The target is small ubiquitin-related modifier (SUMO).

Target sequence: MSDQEAKPSTEDLGDKKEGEYIKLKVIGQDSSEIHFKVKMTTHLKKLKESYCQRQGVLMNSLRFLFEGQRIADNHTPKELGMEEEDVIEVYQEQTGGHSMI

Starting minibinder sequence: GIIRIDLGRYIVELQPRPYPDGPPVLIIVIIDKESGRITIELIDDEDEVIIYRDRDRAIEFLRNQ

Computed backbone of the complex, before any changes:
């Protein structure tokens, strides 16, 4: 087997690249998983927009939860206490009533 | 649109967002063909774009391959 992946980033721990970004896992209802690398200060609206764009859906058609709490557009990973490898769950947004079929 | 670069093991997509309704964002999508993993890196805002000189080097390296 190739072992180029067996040594993840080798320990330039003070090299700061991991300190500026964290990886979050966004898991859809179909168990699909897309990883996002964002800064601790990134407004999570940008993550939500990018996910919706890739899935081909409207921004307001999905809701994003962290630890059961809805992620608002102006939230950041820092404000929510997110850490490396944390999980964001995605659900369909309620429309609050009947739409035409 | 989307600029797509096939590096063999990886596909890299560069998706500049000009202005749908928010601040500018550069989106880098890395698709690892061996694992199937998709990683999306969000580069937001003017201050971070200025700091991304190492990314400019990486993009230029890819362009020169």

All structures and binding effects described here come from computation, not from measurement.

## Round 1

Ile38Asn+Tyr52Phe makes a far poorer predicted binder than the starting design, which remains the baseline. Binder Ile38, on strand 4, rests against target Ile34 and Arg54 and pairs backbones with His35, while the binder's helical Tyr52 makes no lasting contact. The variant cannot be placed reliably. Losing the hydrophobic Ile38 is the likelier cause, though neither change is isolated.

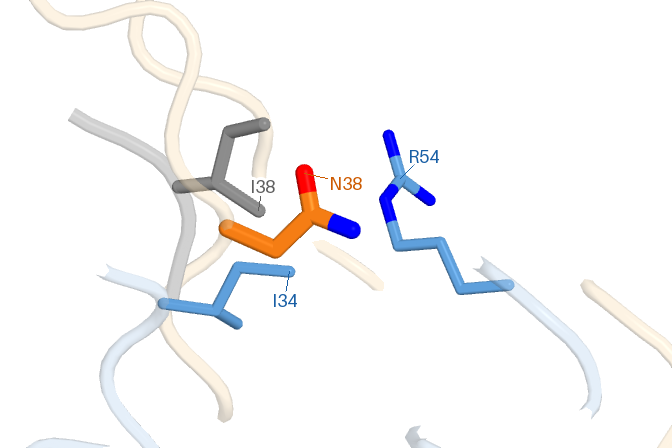
Ile38Asn overlaid on the earlier pose near target Ile34 and Arg54, with the old side chain gray, the new orange and target residues blue. These views use one predicted model apiece and draw its polar contacts as dashes; the description keeps to bonds found in a majority of the models.

## Round 2

Ile40Leu is strongly disfavored by the calculation. Binder Ile40, on strand 4, sits against target Ile34 and Phe36 and hydrogen-bonds backbone to backbone with His35 and Lys37. Leucine is similarly hydrophobic yet yields no dependable complex, suggesting that isoleucine's shape or strand-favoring beta branch matters.

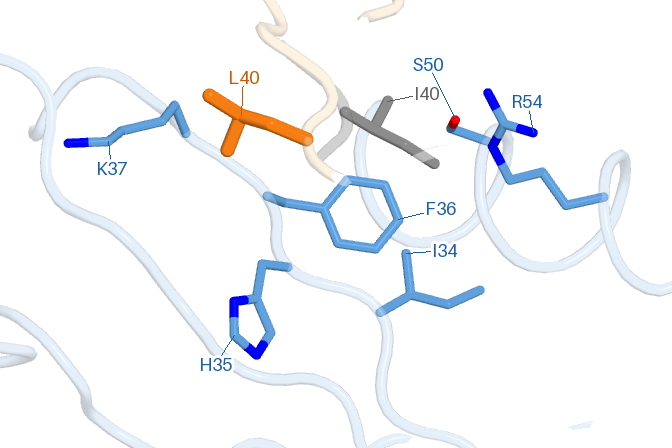
Ile40Leu beside target Ile34, His35, Phe36 and Lys37.

## Round 3

Arg9Asn comes out behind in the prediction. Arg9, in a binder loop, only grazes target Gln4 and Glu5, but with asparagine the binding mode becomes uncertain. A positive charge near that glutamate may be useful.

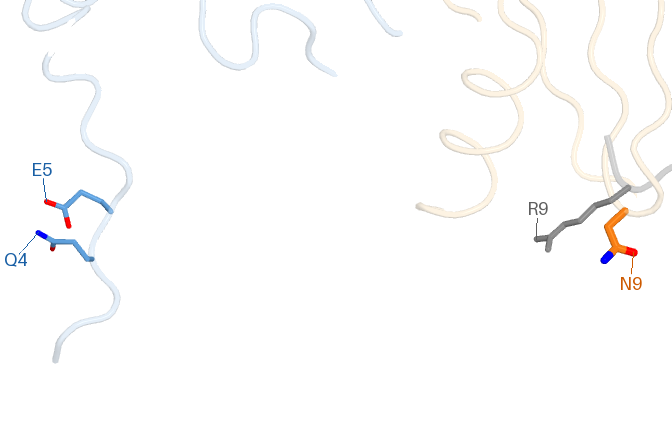
Arg9Asn near target Gln4 and Glu5.

## Round 4

Val29Arg is predicted to bind much worse. Binder Val29, on strand 3, lightly contacts target Arg54, and the variant has no reliable placement. A long, positive side chain could both crowd and repel that arginine.

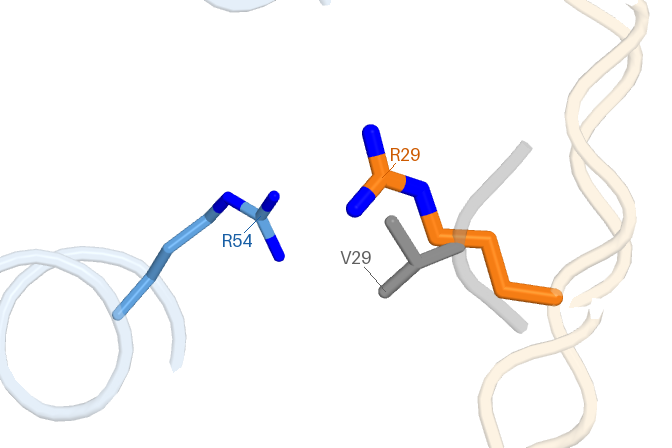
Val29Arg overlaid on the earlier pose near target Arg54.

## Round 5

Ile40His is predicted to be severely damaging. A polar ring replaces the binder's aliphatic contact with target Ile34 and Phe36, and no convincing complex emerges. Together with leucine's result, this suggests a site closely fitted to isoleucine.

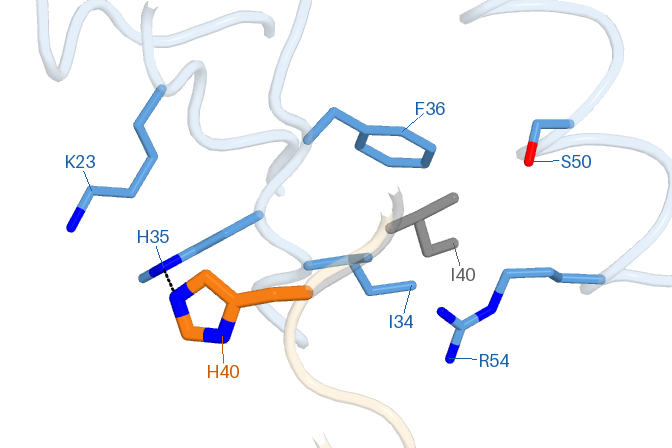
Ile40His with target Ile34, Phe36, Ser50 and Arg54.

## Round 6

Arg9Lys is favored by the calculation and becomes the baseline. The loop gives up its faint contact with target Gln4 and Glu5, and binder Glu13 loses its salt bridge to target Arg54. These contacts do not explain the gain, although lysine keeps the charge that asparagine removes.

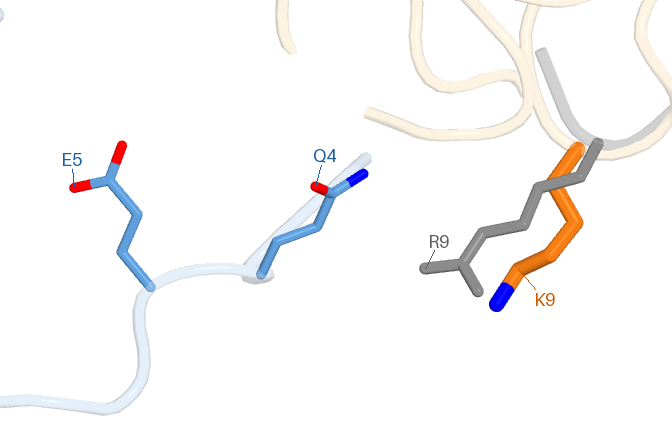
Arg9Lys near target Gln4 and Glu5.

## Round 7

Arg17Tyr is predicted to be tolerated, with about the same result, and is not kept. Binder Arg17, on strand 2, has no consistent partner in this baseline. Tyrosine leans on target Lys46 and hydrogen-bonds to Glu49, and the binder's Glu13 bridge returns, all without a clear benefit.

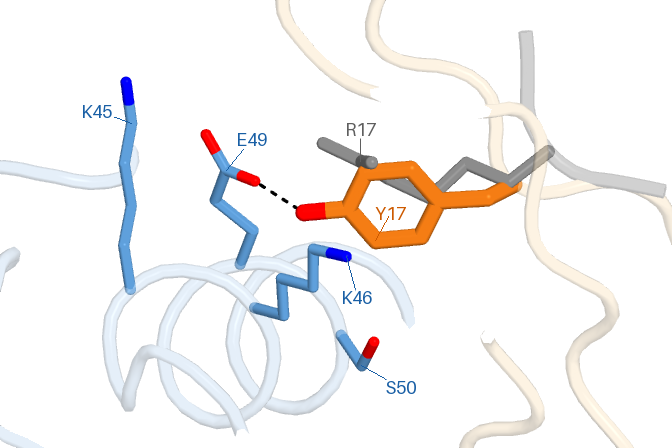
Arg17Tyr with target Lys45, Lys46, Glu49 and Ser50.

## Round 8

Asp54Arg gives a better predicted binder and is carried forward. On the binder's helix, the aspartate has no stable partner, whereas arginine brushes target Leu13 and Asp15. The charge reversal plausibly suits that acidic residue.

The binder also repositions: its Tyr10 and Ile30 meet target Lys7, and its Glu13 bridges to target Arg54 again. Binder Ile43 and Glu48 loosen from target Tyr21, and binder Asp45 from target Lys39.

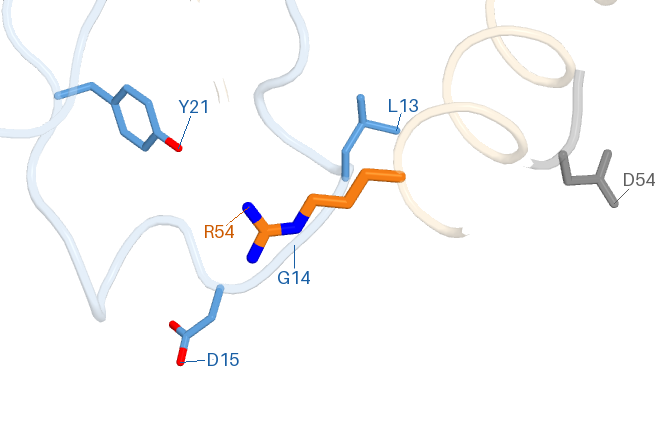
Asp54Arg near target Leu13 and Asp15, with the old binder overlaid on the new pose.

## Round 9

Gln15Glu comes out ahead in the prediction and joins the baseline. This strand 2 position loses its slight contact with target Gln53, which now hydrogen-bonds to binder Arg17. The benefit may therefore be indirect.

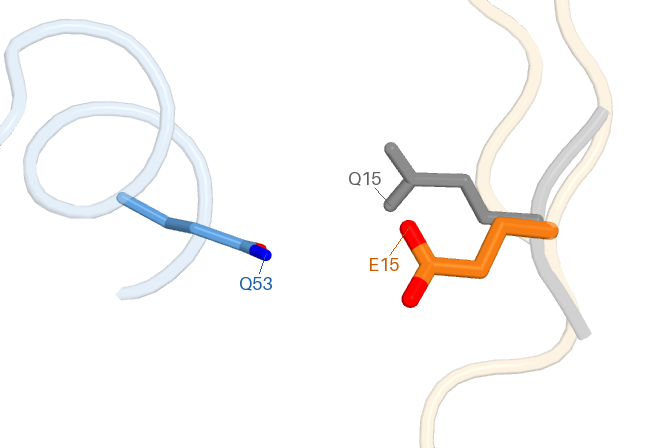
Gln15Glu near target Gln53.

## Round 10

The calculation heavily disfavors Thr39Ile. Binder Thr39, on strand 4, lies against target His35 and Lys37 and hydrogen-bonds to Lys7. Isoleucine keeps the beta branch but leaves the docking uncertain, pointing to the lost hydroxyl or the added bulk.

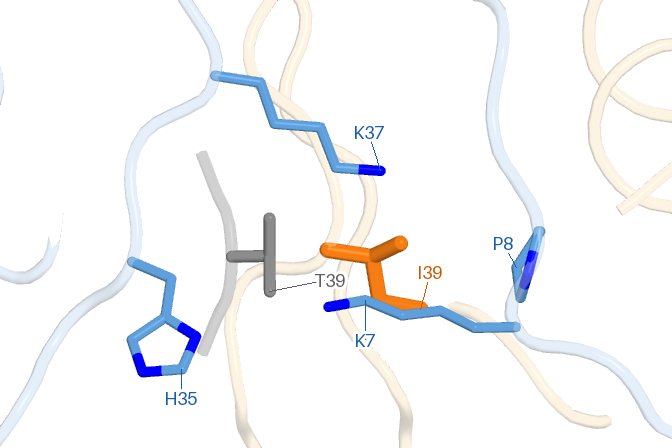
Thr39Ile overlaid on the earlier pose near target Lys7, Pro8, His35 and Lys37.

## Round 11

Ile30Thr+Thr39Ser is predicted to bind worse. On binder strand 3, Thr30 keeps contact with target Pro8 but not Lys7, while binder Ser39 merely skims target Lys7 and His35. Binder Tyr19 and Asp44 also lose interactions, though its Asp21 and Pro23 gain some. Smaller side chains may hold target Lys7 less well, but their effects cannot be separated.

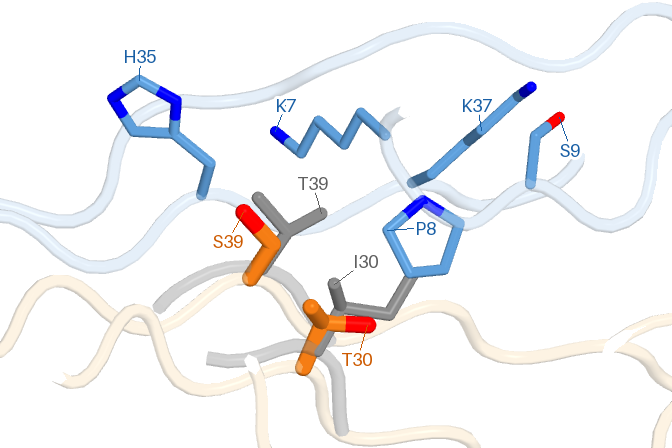
Ile30Thr+Thr39Ser with target Lys7, Pro8, His35 and Lys37.

## Round 12

Arg37Glu comes out about level in the prediction, so the baseline stands. Binder Arg37, on strand 4, forms a salt bridge with target Glu33 and rests on His35. Glutamate keeps the histidine contact and hydrogen-bonds to it, perhaps offsetting the lost bridge.

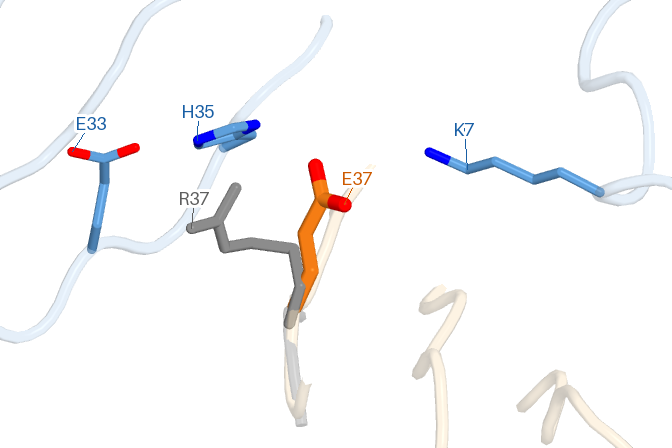
Arg37Glu with target Lys7, Glu33 and His35.

## Round 13

Val29Thr+Ile43Pro is a much poorer predicted binder. Binder position 29 still only grazes target Arg54. Position 43, on binder strand 4, trades light contact with target Thr10 and Tyr21 for a backbone hydrogen bond to Lys46. The binder moves, and its Tyr10 leaves target Lys7 and Pro8. Proline may distort the strand, but is not tested alone.

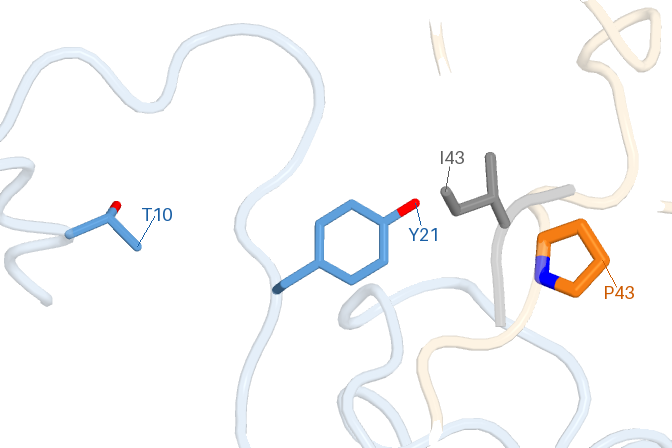
Ile43Pro near target Thr10 and Tyr21.

## Round 14

Val12Arg falls far behind in the prediction. Binder Val12, on strand 2, nestles against target Pro8. Arginine keeps that contact, hydrogen-bonds to the proline's backbone and forms a salt bridge with target Asp12. However, binder Tyr10 loses target Lys7 and Pro8, and binder Arg17 loses target Gln53. The new polar contacts apparently cannot repay that disruption.

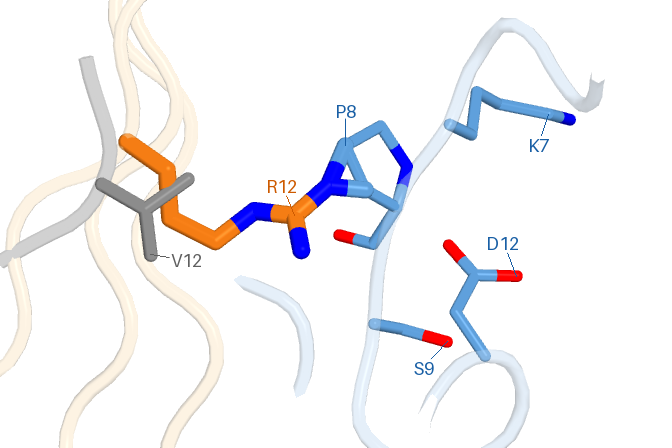
Val12Arg with target Lys7, Pro8, Ser9 and Asp12.

## Round 15

Leu42Pro is predicted to be highly damaging. Binder Leu42, on strand 4, lodges among target Phe36, Val38, Lys46 and Leu47 and pairs backbones with Lys37. Proline only just reaches that Lys37 as the binder shifts. It lacks both leucine's reach and a backbone NH, so it probably undermines packing and strand pairing together.

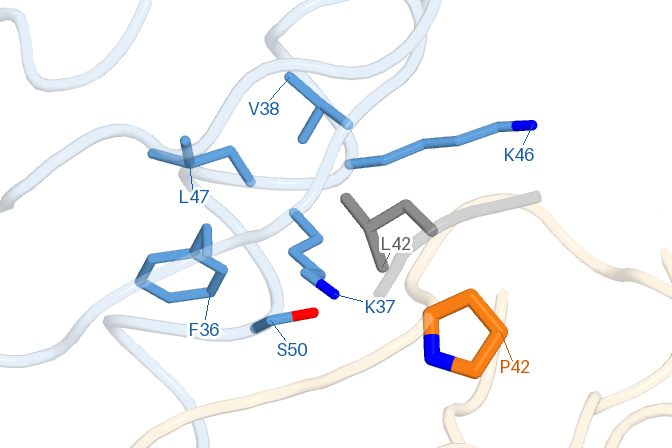
Leu42Pro with target Phe36, Lys37, Val38, Lys46 and Leu47.

## Round 16

Glu15Lys+Arg37Lys is predicted to bind far worse. Binder Lys15 gains only a glancing contact with target Gln53, while binder Lys37 loses arginine's hold on target Glu33 and His35. The binder's Arg17 and Tyr19 also lose contacts. Since position 37 tolerates glutamate, the charge reversal at 15 is suspect, though unproven.

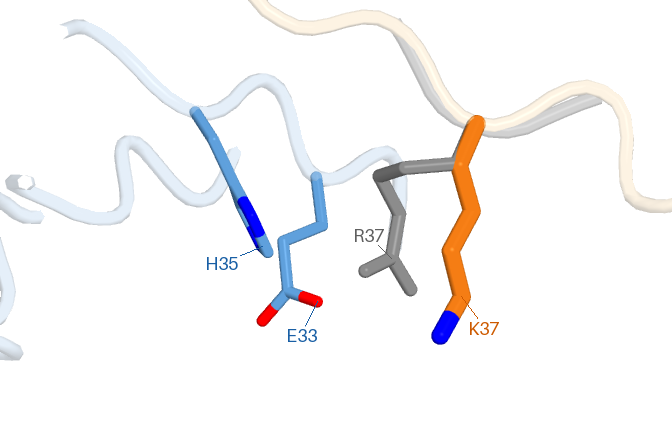
Arg37Lys near target Glu33 and His35.

## Round 17

Val25Glu is sharply disfavored by the calculation. On binder strand 3, glutamate preserves valine's contact with target Lys46 and adds a salt bridge. Binder Asp44 loses its own bridge to that lysine, and binder Tyr19 its hydrogen bond to target Glu49. The new charge may simply displace an existing partner while being costly to bury.

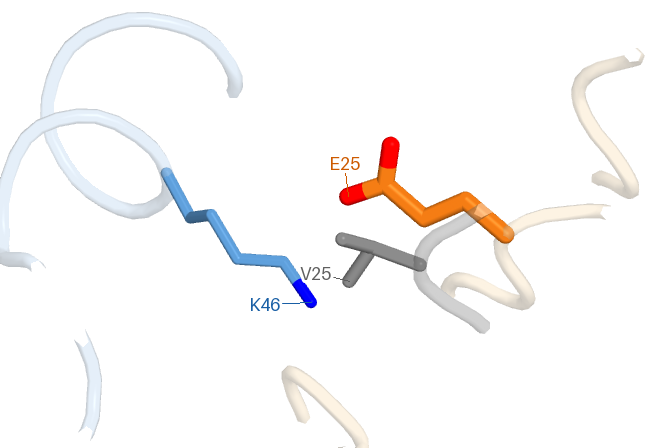
Val25Glu beside target Lys46.

## Round 18

Val12Lys yields a far poorer predicted binder. Valine's snug contact with target Pro8 gives way to marginal ones with Pro8 and Ser9. The binder shifts, and its Tyr10, Tyr19 and Phe61 lose contacts. As with arginine, a long, charged side chain seems ill-suited here.

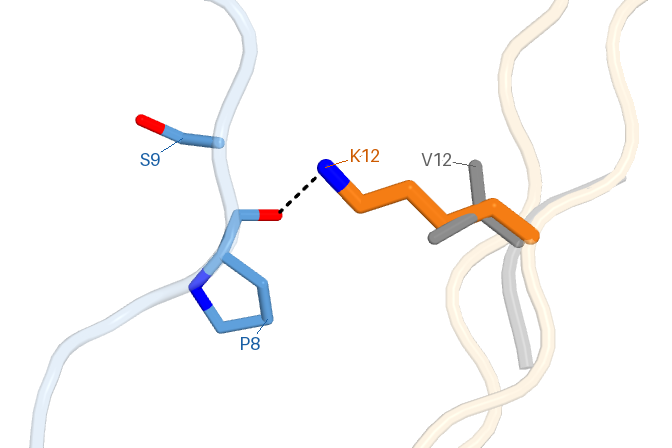
Val12Lys near target Pro8 and Ser9.

## Round 19

Asp44Glu+Ala58Tyr is predicted to be advantageous and is kept. On binder strand 4, the longer Glu44 retains the salt bridge to target Lys46, adds packing and a hydrogen bond with Thr42, and makes a backbone hydrogen bond to Tyr21. On the binder's helix, Ala58 scarcely reaches target Thr10 and Leu13, whereas tyrosine covers both, along with Ser9, whose backbone it hydrogen-bonds to.

Binder Ile38, Leu42 and Phe61 lose packing with target Arg54, Phe36 and Leu13, respectively. Greater reach plausibly helps at both changed positions, but neither can be credited alone.

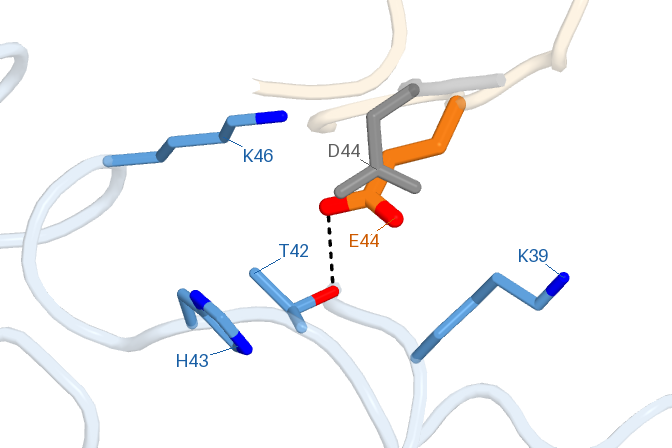
Asp44Glu with target Lys39, Thr42, His43 and Lys46.

## The resulting design

The best design carries Arg9Lys+Gln15Glu+Asp44Glu+Asp54Arg+Ala58Tyr. It is predicted to bind far better than the start, with a confidently modelled interface.

Final sequence: GIIRIDLGKYIVELEPRPYPDGPPVLIIVIIDKESGRITIELIEDEDEVIIYRRRDRYIEFLRNQ

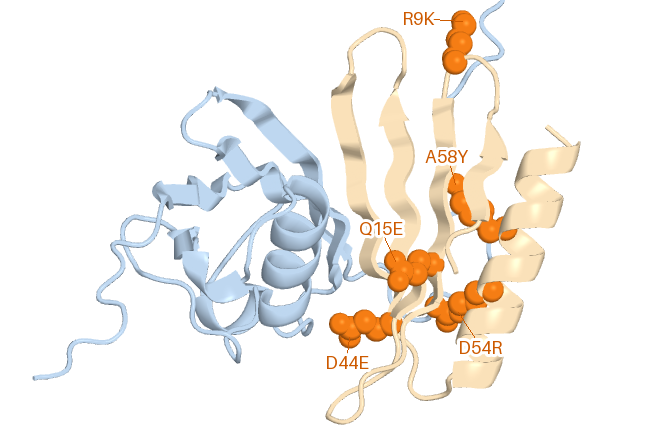
The final complex, with the target pale blue, the binder pale orange and changed side chains as orange spheres.

## What the predictions favor

The predictions favor a binder strand paired with the backbone of target His35 and Lys37. Binder Ile38, Ile40 and Leu42 supply hydrophobic side chains to the surface formed by target Ile34, Phe36 and Val38, and a small, polar threonine appears to suit binder position 39.

Around this core, they favor compact valines at binder positions 12 and 25, against target Pro8 and Lys46. Binder Tyr10 and Tyr19 often lose contacts in disfavored variants and seem worth preserving. Also favored on the binder are Arg54 facing target Asp15, Glu44 together with Tyr58, and, for less clear reasons, Lys9 and Glu15. Its position 17 accepts tyrosine, and 37 accepts glutamate.

The predictions argue against proline in the pairing strand, leucine or histidine at binder position 40, long positive side chains at 12 or 29, and glutamate at 25. An added salt bridge is no assurance of better predicted binding when neighboring contacts are lost with it.